# Antibody Fv recognition of the Shigella surface composition regulator

The target is the surface composition regulator from Shigella dysenteriae serotype 1.

Target sequence: MEHSLNSLNNFDFLARSFARMHAEGRPVDILAVTGNMDEEHRTWFCARYAWYCQQMMQTRELELEH

Starting Fv, with heavy (H:) and light (L:) chains numbered sequentially and target residues left unprefixed below: VH: QVQLVQSGAEVKKPGESLKISCKGSGYSFTIYMIGWVRQKPGKGLEWVGIIFPPLDFTRYSPSFQGLVTFSADKSSSTAYLQWSSLQASDTAIYYCARNVQFDPDNENAVWGQGTTVTVSS VL: QSVLTQPPSASGTPGQRVTISCSGGSSNIGGGDVNWYQQLPATAPKLLIYNNNKRASGVSDRFSGSKSGTSASLAISGLQSVDEADYFCAAIDVSTLRVLFGGGTKLTVL

Structure prediction before any mutation:
Amino acid sequence: MEHSLNSLNNFDFLARSFARMHAEGRPVDILAVTGNMDEEHRTWFCARYAWYCQQMMQTRELELEH
Amino acid sequence: QVQLVQSGAEVKKPGESLKISCKGSGYSFTIYMIGWVRQKPGKGLEWVGIIFPPLDFTRYSPSFQGLVTFSADKSSSTAYLQWSSLQASDTAIYYCARNVQFDPDNENAVWGQGTTVTVSS
Amino acid sequence: QSVLTQPPSASGTPGQRVTISCSGGSSNIGGGDVNWYQQLPATAPKLLIYNNNKRASGVSDRFSGSKSGTSASLAISGLQSVDEADYFCAAIDVSTLRVLFGGGTKLTVL
Repeated sequence: MEHSLNSLNNFDFLARSFARMHAEGRPVDILAVTGNMDEEHRTWFCARYAWYCQQMMQTRELELEH
Repeated sequence: QVQLVQSGAEVKKPGESLKISCKGSGYSFTIYMIGWVRQKPGKGLEWVGIIFPPLDFTRYSPSFQGLVTFSADKSSSTAYLQWSSLQASDTAIYYCARNVQFDPDNENAVWGQGTTVTVSS
Repeated sequence: QSVLTQPPSASGTPGQRVTISCSGGSSNIGGGDVNWYQQLPATAPKLLIYNNNKRASGVSDRFSGSKSGTSASLAISGLQSVDEADYFCAAIDVSTLRVLFGGGTKLTVL
């Protein structure tokens, strides 16, 4: 299926890259980058971006405690 | 502690508008999706849709498209579900939940206590 | 609208093992991950199992999940009266990126 999770690998890489920039406090215009995505691709991108942000925040909190 | 606290029960008449709230605390509001789920009396769970506040991104279930509106206020860590014109069939409990199903690792799912909406003539 | 199919009820006696099935299709259970939610009477749902077979934090190891093909199963071993609740499976339909819930199974502990 063209919109299957496996076919979205390029959006996964992009989501991880933006999440890393967010975790580093760097400004990113995510709306400008995602504005050309259709609704399904944007939905999947938002889910992956949120996931990576959560993981990177969780890792940072653990490092600060140690 | 992570909490989602929803606004209190509502009793409304058909045709009235309503906006209910879901306030998050104990976590970074801007890196989580917020889902809305409906449960009619004696029935199961129905997905209403999601909002991702940092991108102002919303996606509605087809059954709710055009019937409800999601919004969020990032400064107060609050998500909203809104009707412009309630119907008796909108009578239900409405839950907000953090990370419902769209996260490939949903370990961080947290549910609000629900808001009971009663619409009767 | 697609719904995941669960038996409407299940029952067991304390100490027994009970399973609850969840049937779907290739575009949802077959293509993605399954979560299970527990809803105790008059309470909000609570995440029980995520990613097919992983227990959420604080969930007893008496609960386990599995998935095979287009079906998923929740198992509860050592059944206790506090397990009496409604249980819902959920999955994403990967063709539409919509969340599907099962109809729910009311578990009664005899």

All structures and binding outcomes here are computational predictions, not assay results.

## L:S95N

Replacement L:S95N, in CDR-L3, is flagged as probably neutral for affinity. L:Ser95 only grazes Met1 and Glu40, and asparagine grazes Glu40 alone. Such a peripheral position seems to gain little from another small polar group. The starting Fv remains the template, the best design so far.

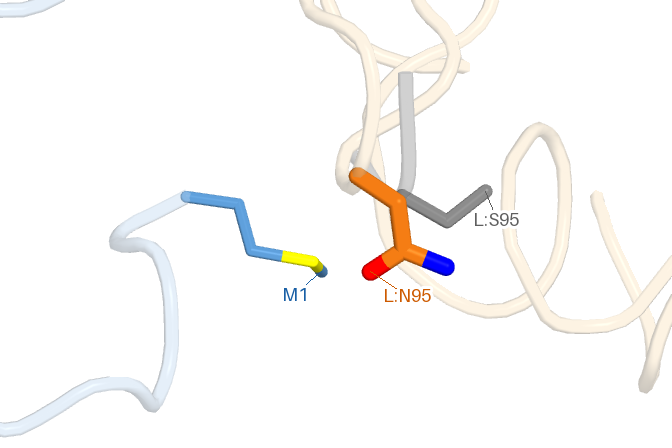
L:S95N beside Met1, with the old side chain gray, the new one orange and target residues blue. These views use one predicted model apiece and draw its polar contacts as dashes; the text counts only contacts that most of the models share.

## H:Y32H and H:M33I

With H:Y32H and H:M33I in CDR-H1, predicted recognition is about equal to the template's. Histidine keeps the tyrosine's contact with Gln54 and adds a hydrogen bond to it. The shorter, branched isoleucine retains Ala47 but loses the methionine's reach to Cys46. These changes may offset each other, or both may matter little. Neither is kept.

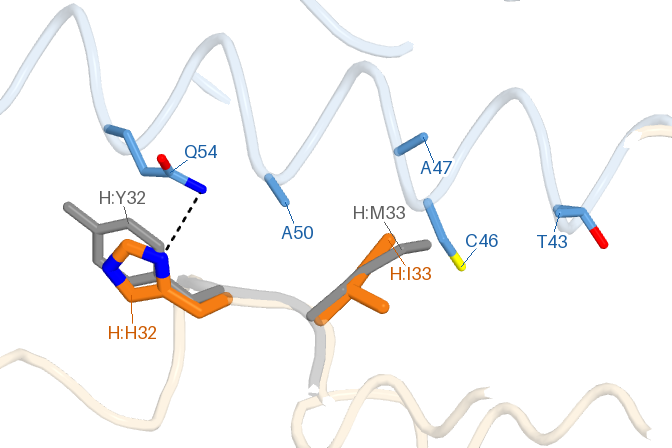
H:M33I and H:Y32H with Thr43, Cys46, Ala47, Ala50 and Gln54.

## H:M33I and L:L97A

Modeled together, H:M33I and L:L97A appear to enhance binding. H:Ile33 again touches Ala47 without Cys46. In CDR-L3, alanine keeps the leucine's contacts with Thr43 and Trp44 but leaves Glu40, while L:Ile92 now meets Trp44. A smaller side chain may let the loop settle around the indole, although its effect is not isolated. Both replacements enter the template.

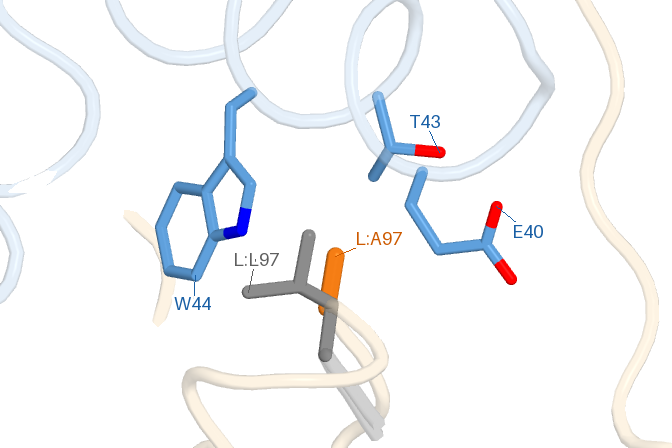
L:L97A with Glu40, Thr43 and Trp44.

## H:F52W and H:F57K

The CDR-H2 pair H:F52W and H:F57K is flagged for a large predicted affinity loss. In the template, H:Phe52 lies against Cys46, Tyr49 and Ala50, and H:Phe57 against Arg42, Thr43 and Cys46. The variant cannot be placed reliably, so its contacts are unknown. Tryptophan may crowd the helix, and lysine would trade a flat ring for positive charge near Arg42. Both phenylalanines stay.

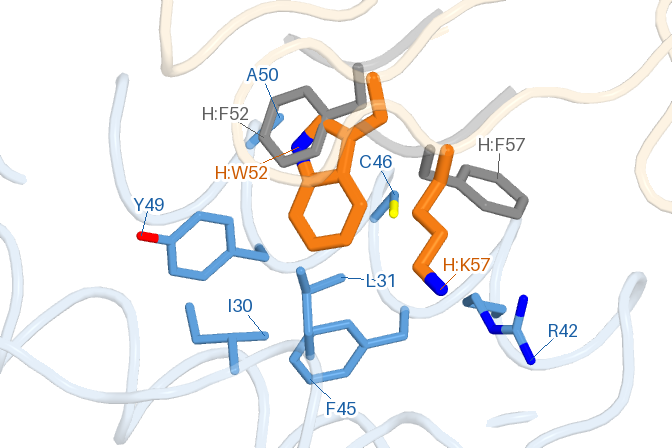
H:F52W and H:F57K laid onto the template's pose, near Arg42, Cys46, Tyr49 and Ala50.

## H:I33N and L:V94I

In the variant with H:I33N and L:V94I, predicted recognition is far poorer. Asparagine scarcely reaches Ala47, against which isoleucine rests. L:Ile94 preserves the valine's backbone hydrogen bond to Trp44, but its side chain meets His3 instead of Trp44. H:Leu55 gains contact with Cys46. A polar amide facing a nonpolar patch is a plausible cost, though both replacements could contribute. The template stands.

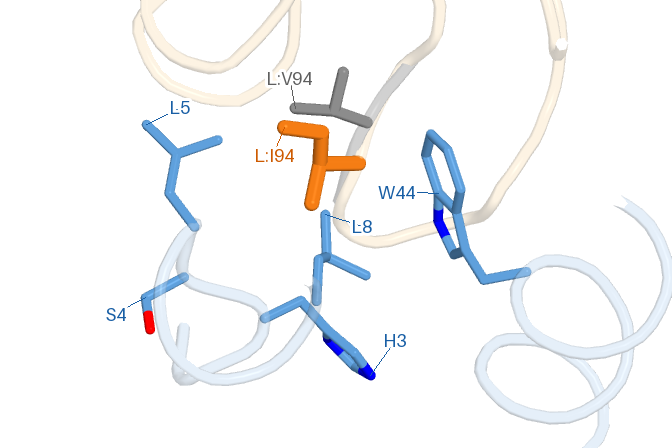
L:V94I with His3, Ser4, Leu5 and Trp44.

## H:P54L and L:D33Y

The model combining H:P54L and L:D33Y suggests enhanced binding. In CDR-H2, proline has no lasting target contact, whereas leucine reaches His22 and Tyr49. In CDR-L1, an aspartate that brushes His3 gives way to a tyrosine resting on Leu5. H:Ile33 also gains Ala50 and H:Leu55 gains Tyr49, while H:Arg59 loses its salt bridge to Glu40. The added nonpolar burial probably outweighs that loss, and both replacements are carried forward.

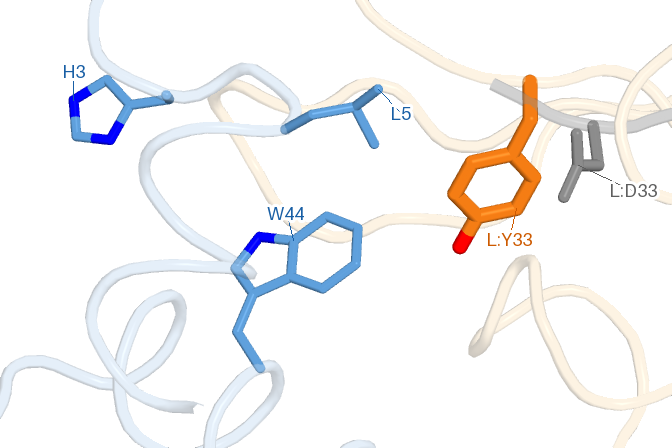
L:D33Y with His3, Leu5 and Trp44.

## H:F57I and H:R59Y

Together, H:F57I and H:R59Y in CDR-H2 are flagged for a large predicted drop in affinity. No dependable binding geometry emerges. The design removes the ring covering Arg42, Thr43 and Cys46, along with an arginine that forms a salt bridge to Glu39 and a hydrogen bond to Thr43. Isoleucine offers less surface and tyrosine no positive charge, so either could be responsible. The template is retained.

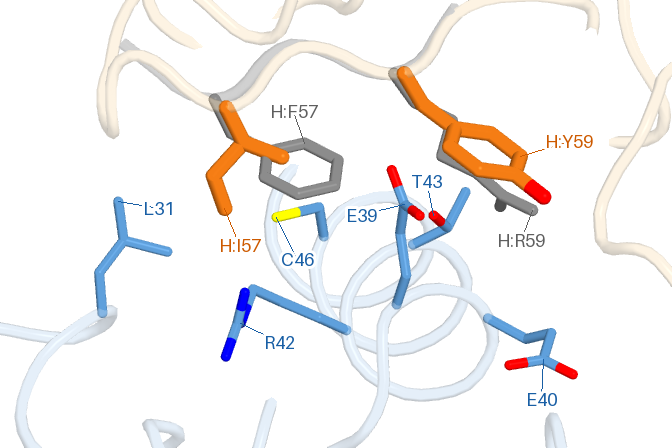
H:F57I and H:R59Y laid onto the template's pose, near Glu39, Arg42, Thr43 and Cys46.

## H:N106R and L:I92L

With H:N106R in CDR-H3 and L:I92L in CDR-L3, computed recognition is poorer. Arginine keeps the asparagine's contact with Trp51 but hydrogen-bonds to Gln55 instead of Gln54. Leucine, like isoleucine, touches Trp44. H:Asp103 exchanges a salt bridge to Arg48 for a hydrogen bond to Trp51, and H:Arg59 regains its bridge to Glu40. These mixed shifts do not clearly explain the decline. Neither replacement is adopted.

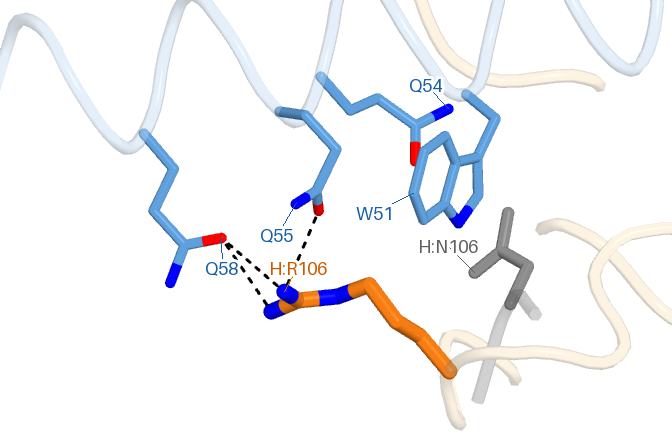
H:N106R with Trp51, Gln54, Gln55 and Gln58.

## H:N106S and L:V94I

As modeled, H:N106S with L:V94I leaves binding essentially unaffected. The short serine gives up the asparagine's contacts with Trp51 and Gln54, which suggests that they are dispensable. L:Ile94 touches Ser4 and Trp44 as valine does, and adds a backbone hydrogen bond to Trp44 that might compensate. The template does not change.

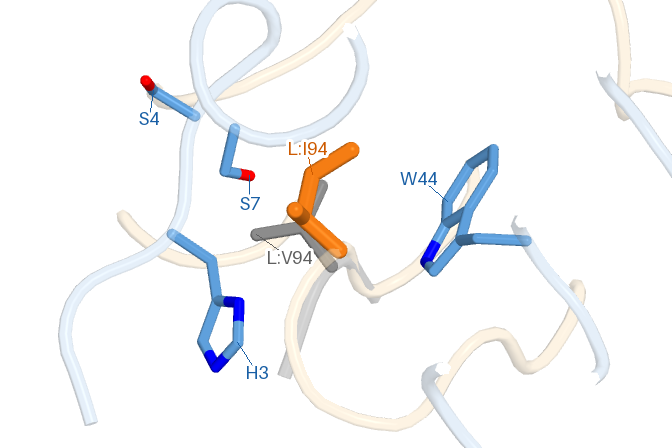
L:V94I with His3, Ser4, Ser7 and Trp44.

## H:L55Y

Replacement H:L55Y, in CDR-H2, is flagged as a predicted affinity gain. Leucine touches Ile30 and Tyr49, and tyrosine keeps both while extending to Leu31 and Cys46. H:Ile33 also picks up Cys46, although H:Asp103 loses its salt bridge to Arg48. The larger ring appears to fill this hydrophobic surface between helices more completely. As the sole replacement, it accounts for the gain, and it joins the template.

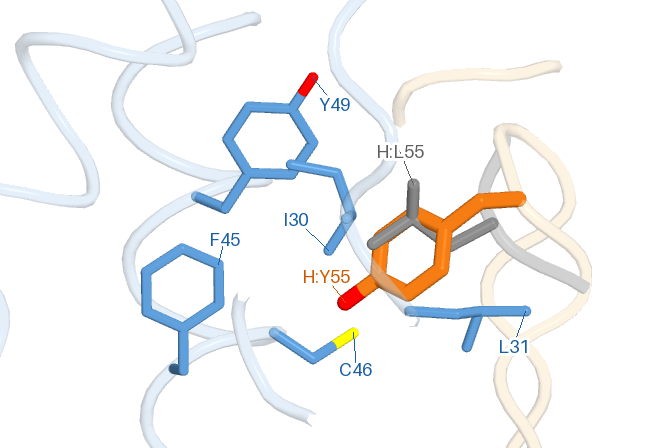
H:L55Y with Ile30, Leu31, Phe45, Cys46 and Tyr49.

## H:S28M

In the H:S28M variant, predicted recognition roughly matches the template's. Serine and methionine at this CDR-H1 position both touch Met57. The longer side chain finds no new partner, perhaps because it lies at the rim of the site. Serine stays.

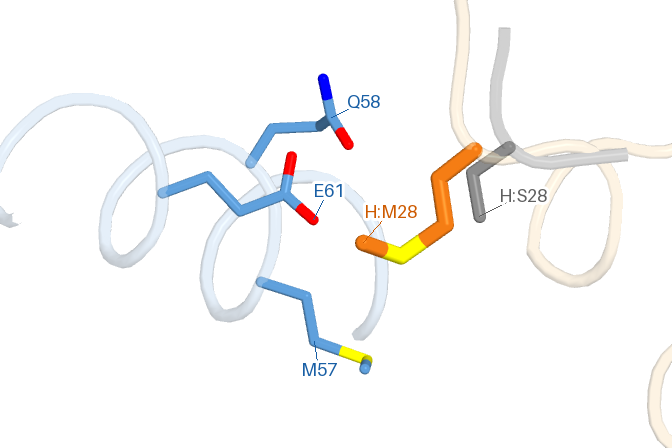
H:S28M with Met57, Gln58 and Glu61.

## H:F102R and H:D103A

Modeling H:F102R with H:D103A in CDR-H3 points to severely impaired binding. H:Phe102 covers Thr43 and Ala47 in the template, and H:Asp103 lies against Trp51. The variant's position on the target is uncertain. Arginine would put a charge on a largely nonpolar patch, and alanine would offer Trp51 less surface, but the two effects cannot be separated. Both replacements are dropped.

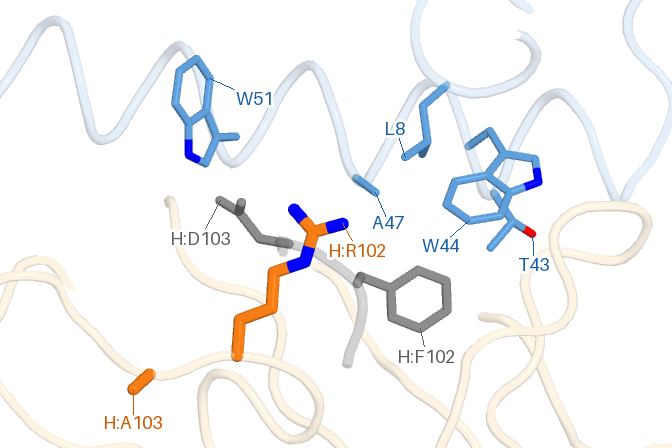
H:F102R and H:D103A laid onto the template's pose, near Thr43, Trp44, Ala47 and Trp51.

## H:Y55F and L:S95G

The combination of H:Y55F and L:S95G is flagged for a predicted affinity loss. Phenylalanine keeps Ile30, Cys46 and Tyr49 but loses Leu31, and H:Ile33 parts from Cys46. L:Gly95 skims Glu40, as serine does, and also His3. The tyrosine hydroxyl may supply useful reach, though glycine could also loosen CDR-L3. The template is kept.

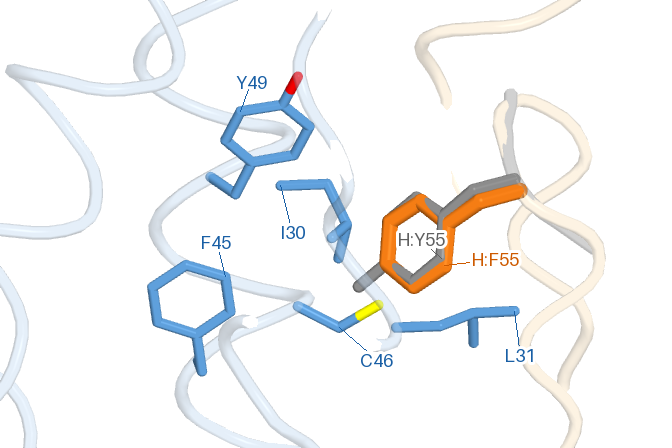
H:Y55F with Ile30, Leu31, Phe45, Cys46 and Tyr49.

## H:R59V and L:V94W

With H:R59V and L:V94W, predicted recognition is much poorer. The modeled complex is too uncertain to assign contacts. Valine cannot reproduce the arginine's bonds to Glu39 and Thr43, and tryptophan may be too bulky where L:Val94 meets Ser4 and Trp44. Both designs that remove H:Arg59 fare badly, although neither tests it alone. The template holds.

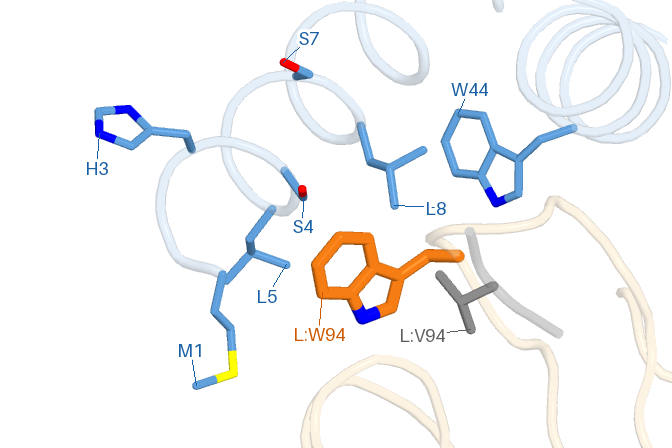
L:V94W with His3, Ser4, Leu5 and Trp44.

## L:V94I

Modeled alone, L:V94I appears to leave binding about the same. Both side chains touch Ser4 and Trp44, and the backbone hydrogen bond to Trp44 persists. This tolerance points to H:I33N as the likelier cause of the earlier loss, although that design had a different template. Valine stays.

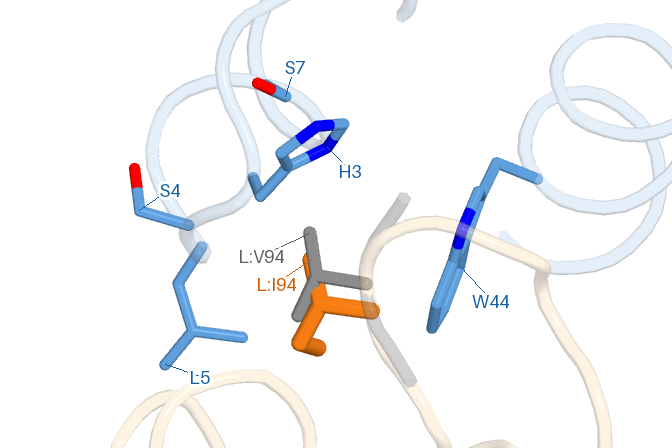
L:V94I with His3, Ser4, Leu5, Ser7 and Trp44.

## What the target wants

The best design carries H:M33I, H:P54L, H:L55Y, L:D33Y and L:L97A. It has a confidently modeled interface and is predicted to bind far better than the starting Fv.

Final sequence: VH: QVQLVQSGAEVKKPGESLKISCKGSGYSFTIYIIGWVRQKPGKGLEWVGIIFPLYDFTRYSPSFQGLVTFSADKSSSTAYLQWSSLQASDTAIYYCARNVQFDPDNENAVWGQGTTVTVSS VL: QSVLTQPPSASGTPGQRVTISCSGGSSNIGGGYVNWYQQLPATAPKLLIYNNNKRASGVSDRFSGSKSGTSASLAISGLQSVDEADYFCAAIDVSTARVLFGGGTKLTVL

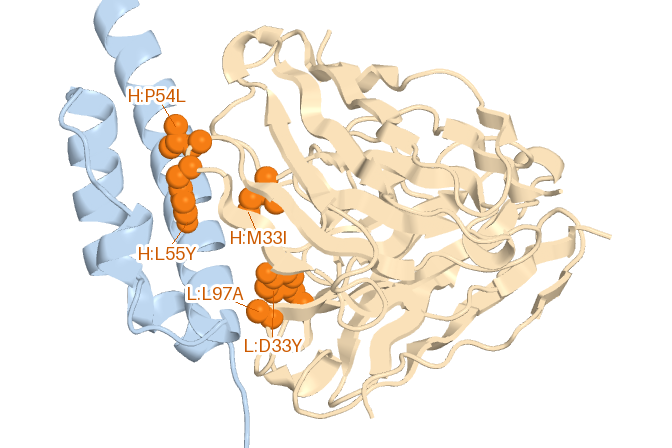
The final complex, with the target pale blue, the binder pale orange and side chains that differ from the start as orange spheres.

The predictions favor broad nonpolar coverage of the helical face from Thr43 to Ala50, supplied by H:Ile33 and the rings of H:Phe52, H:Phe57 and H:Phe102. The best individually supported choice is H:Tyr55, which extends that coverage to Ile30 and Leu31. Beside it, the aliphatic H:Leu54 reaches His22 and Tyr49.

At the edges, the models favor a long, positive side chain, H:Arg59, facing Glu39 and Thr43. H:Asp103 rests against Trp51, while H:Ile31 and H:Tyr32 meet Gln54. On the light chain, the aromatic L:Tyr33 covers Leu5, and Trp44 is surrounded by L:Ile92, a small L:Ala97, and valine or isoleucine at L:94.

The predictions argue against charged or polar residues on the nonpolar face, tryptophan at H:52 or L:94, and removal of H:Arg59, though each warning rests on paired replacements. Methionine at H:28 and asparagine at L:95 offer no computed benefit.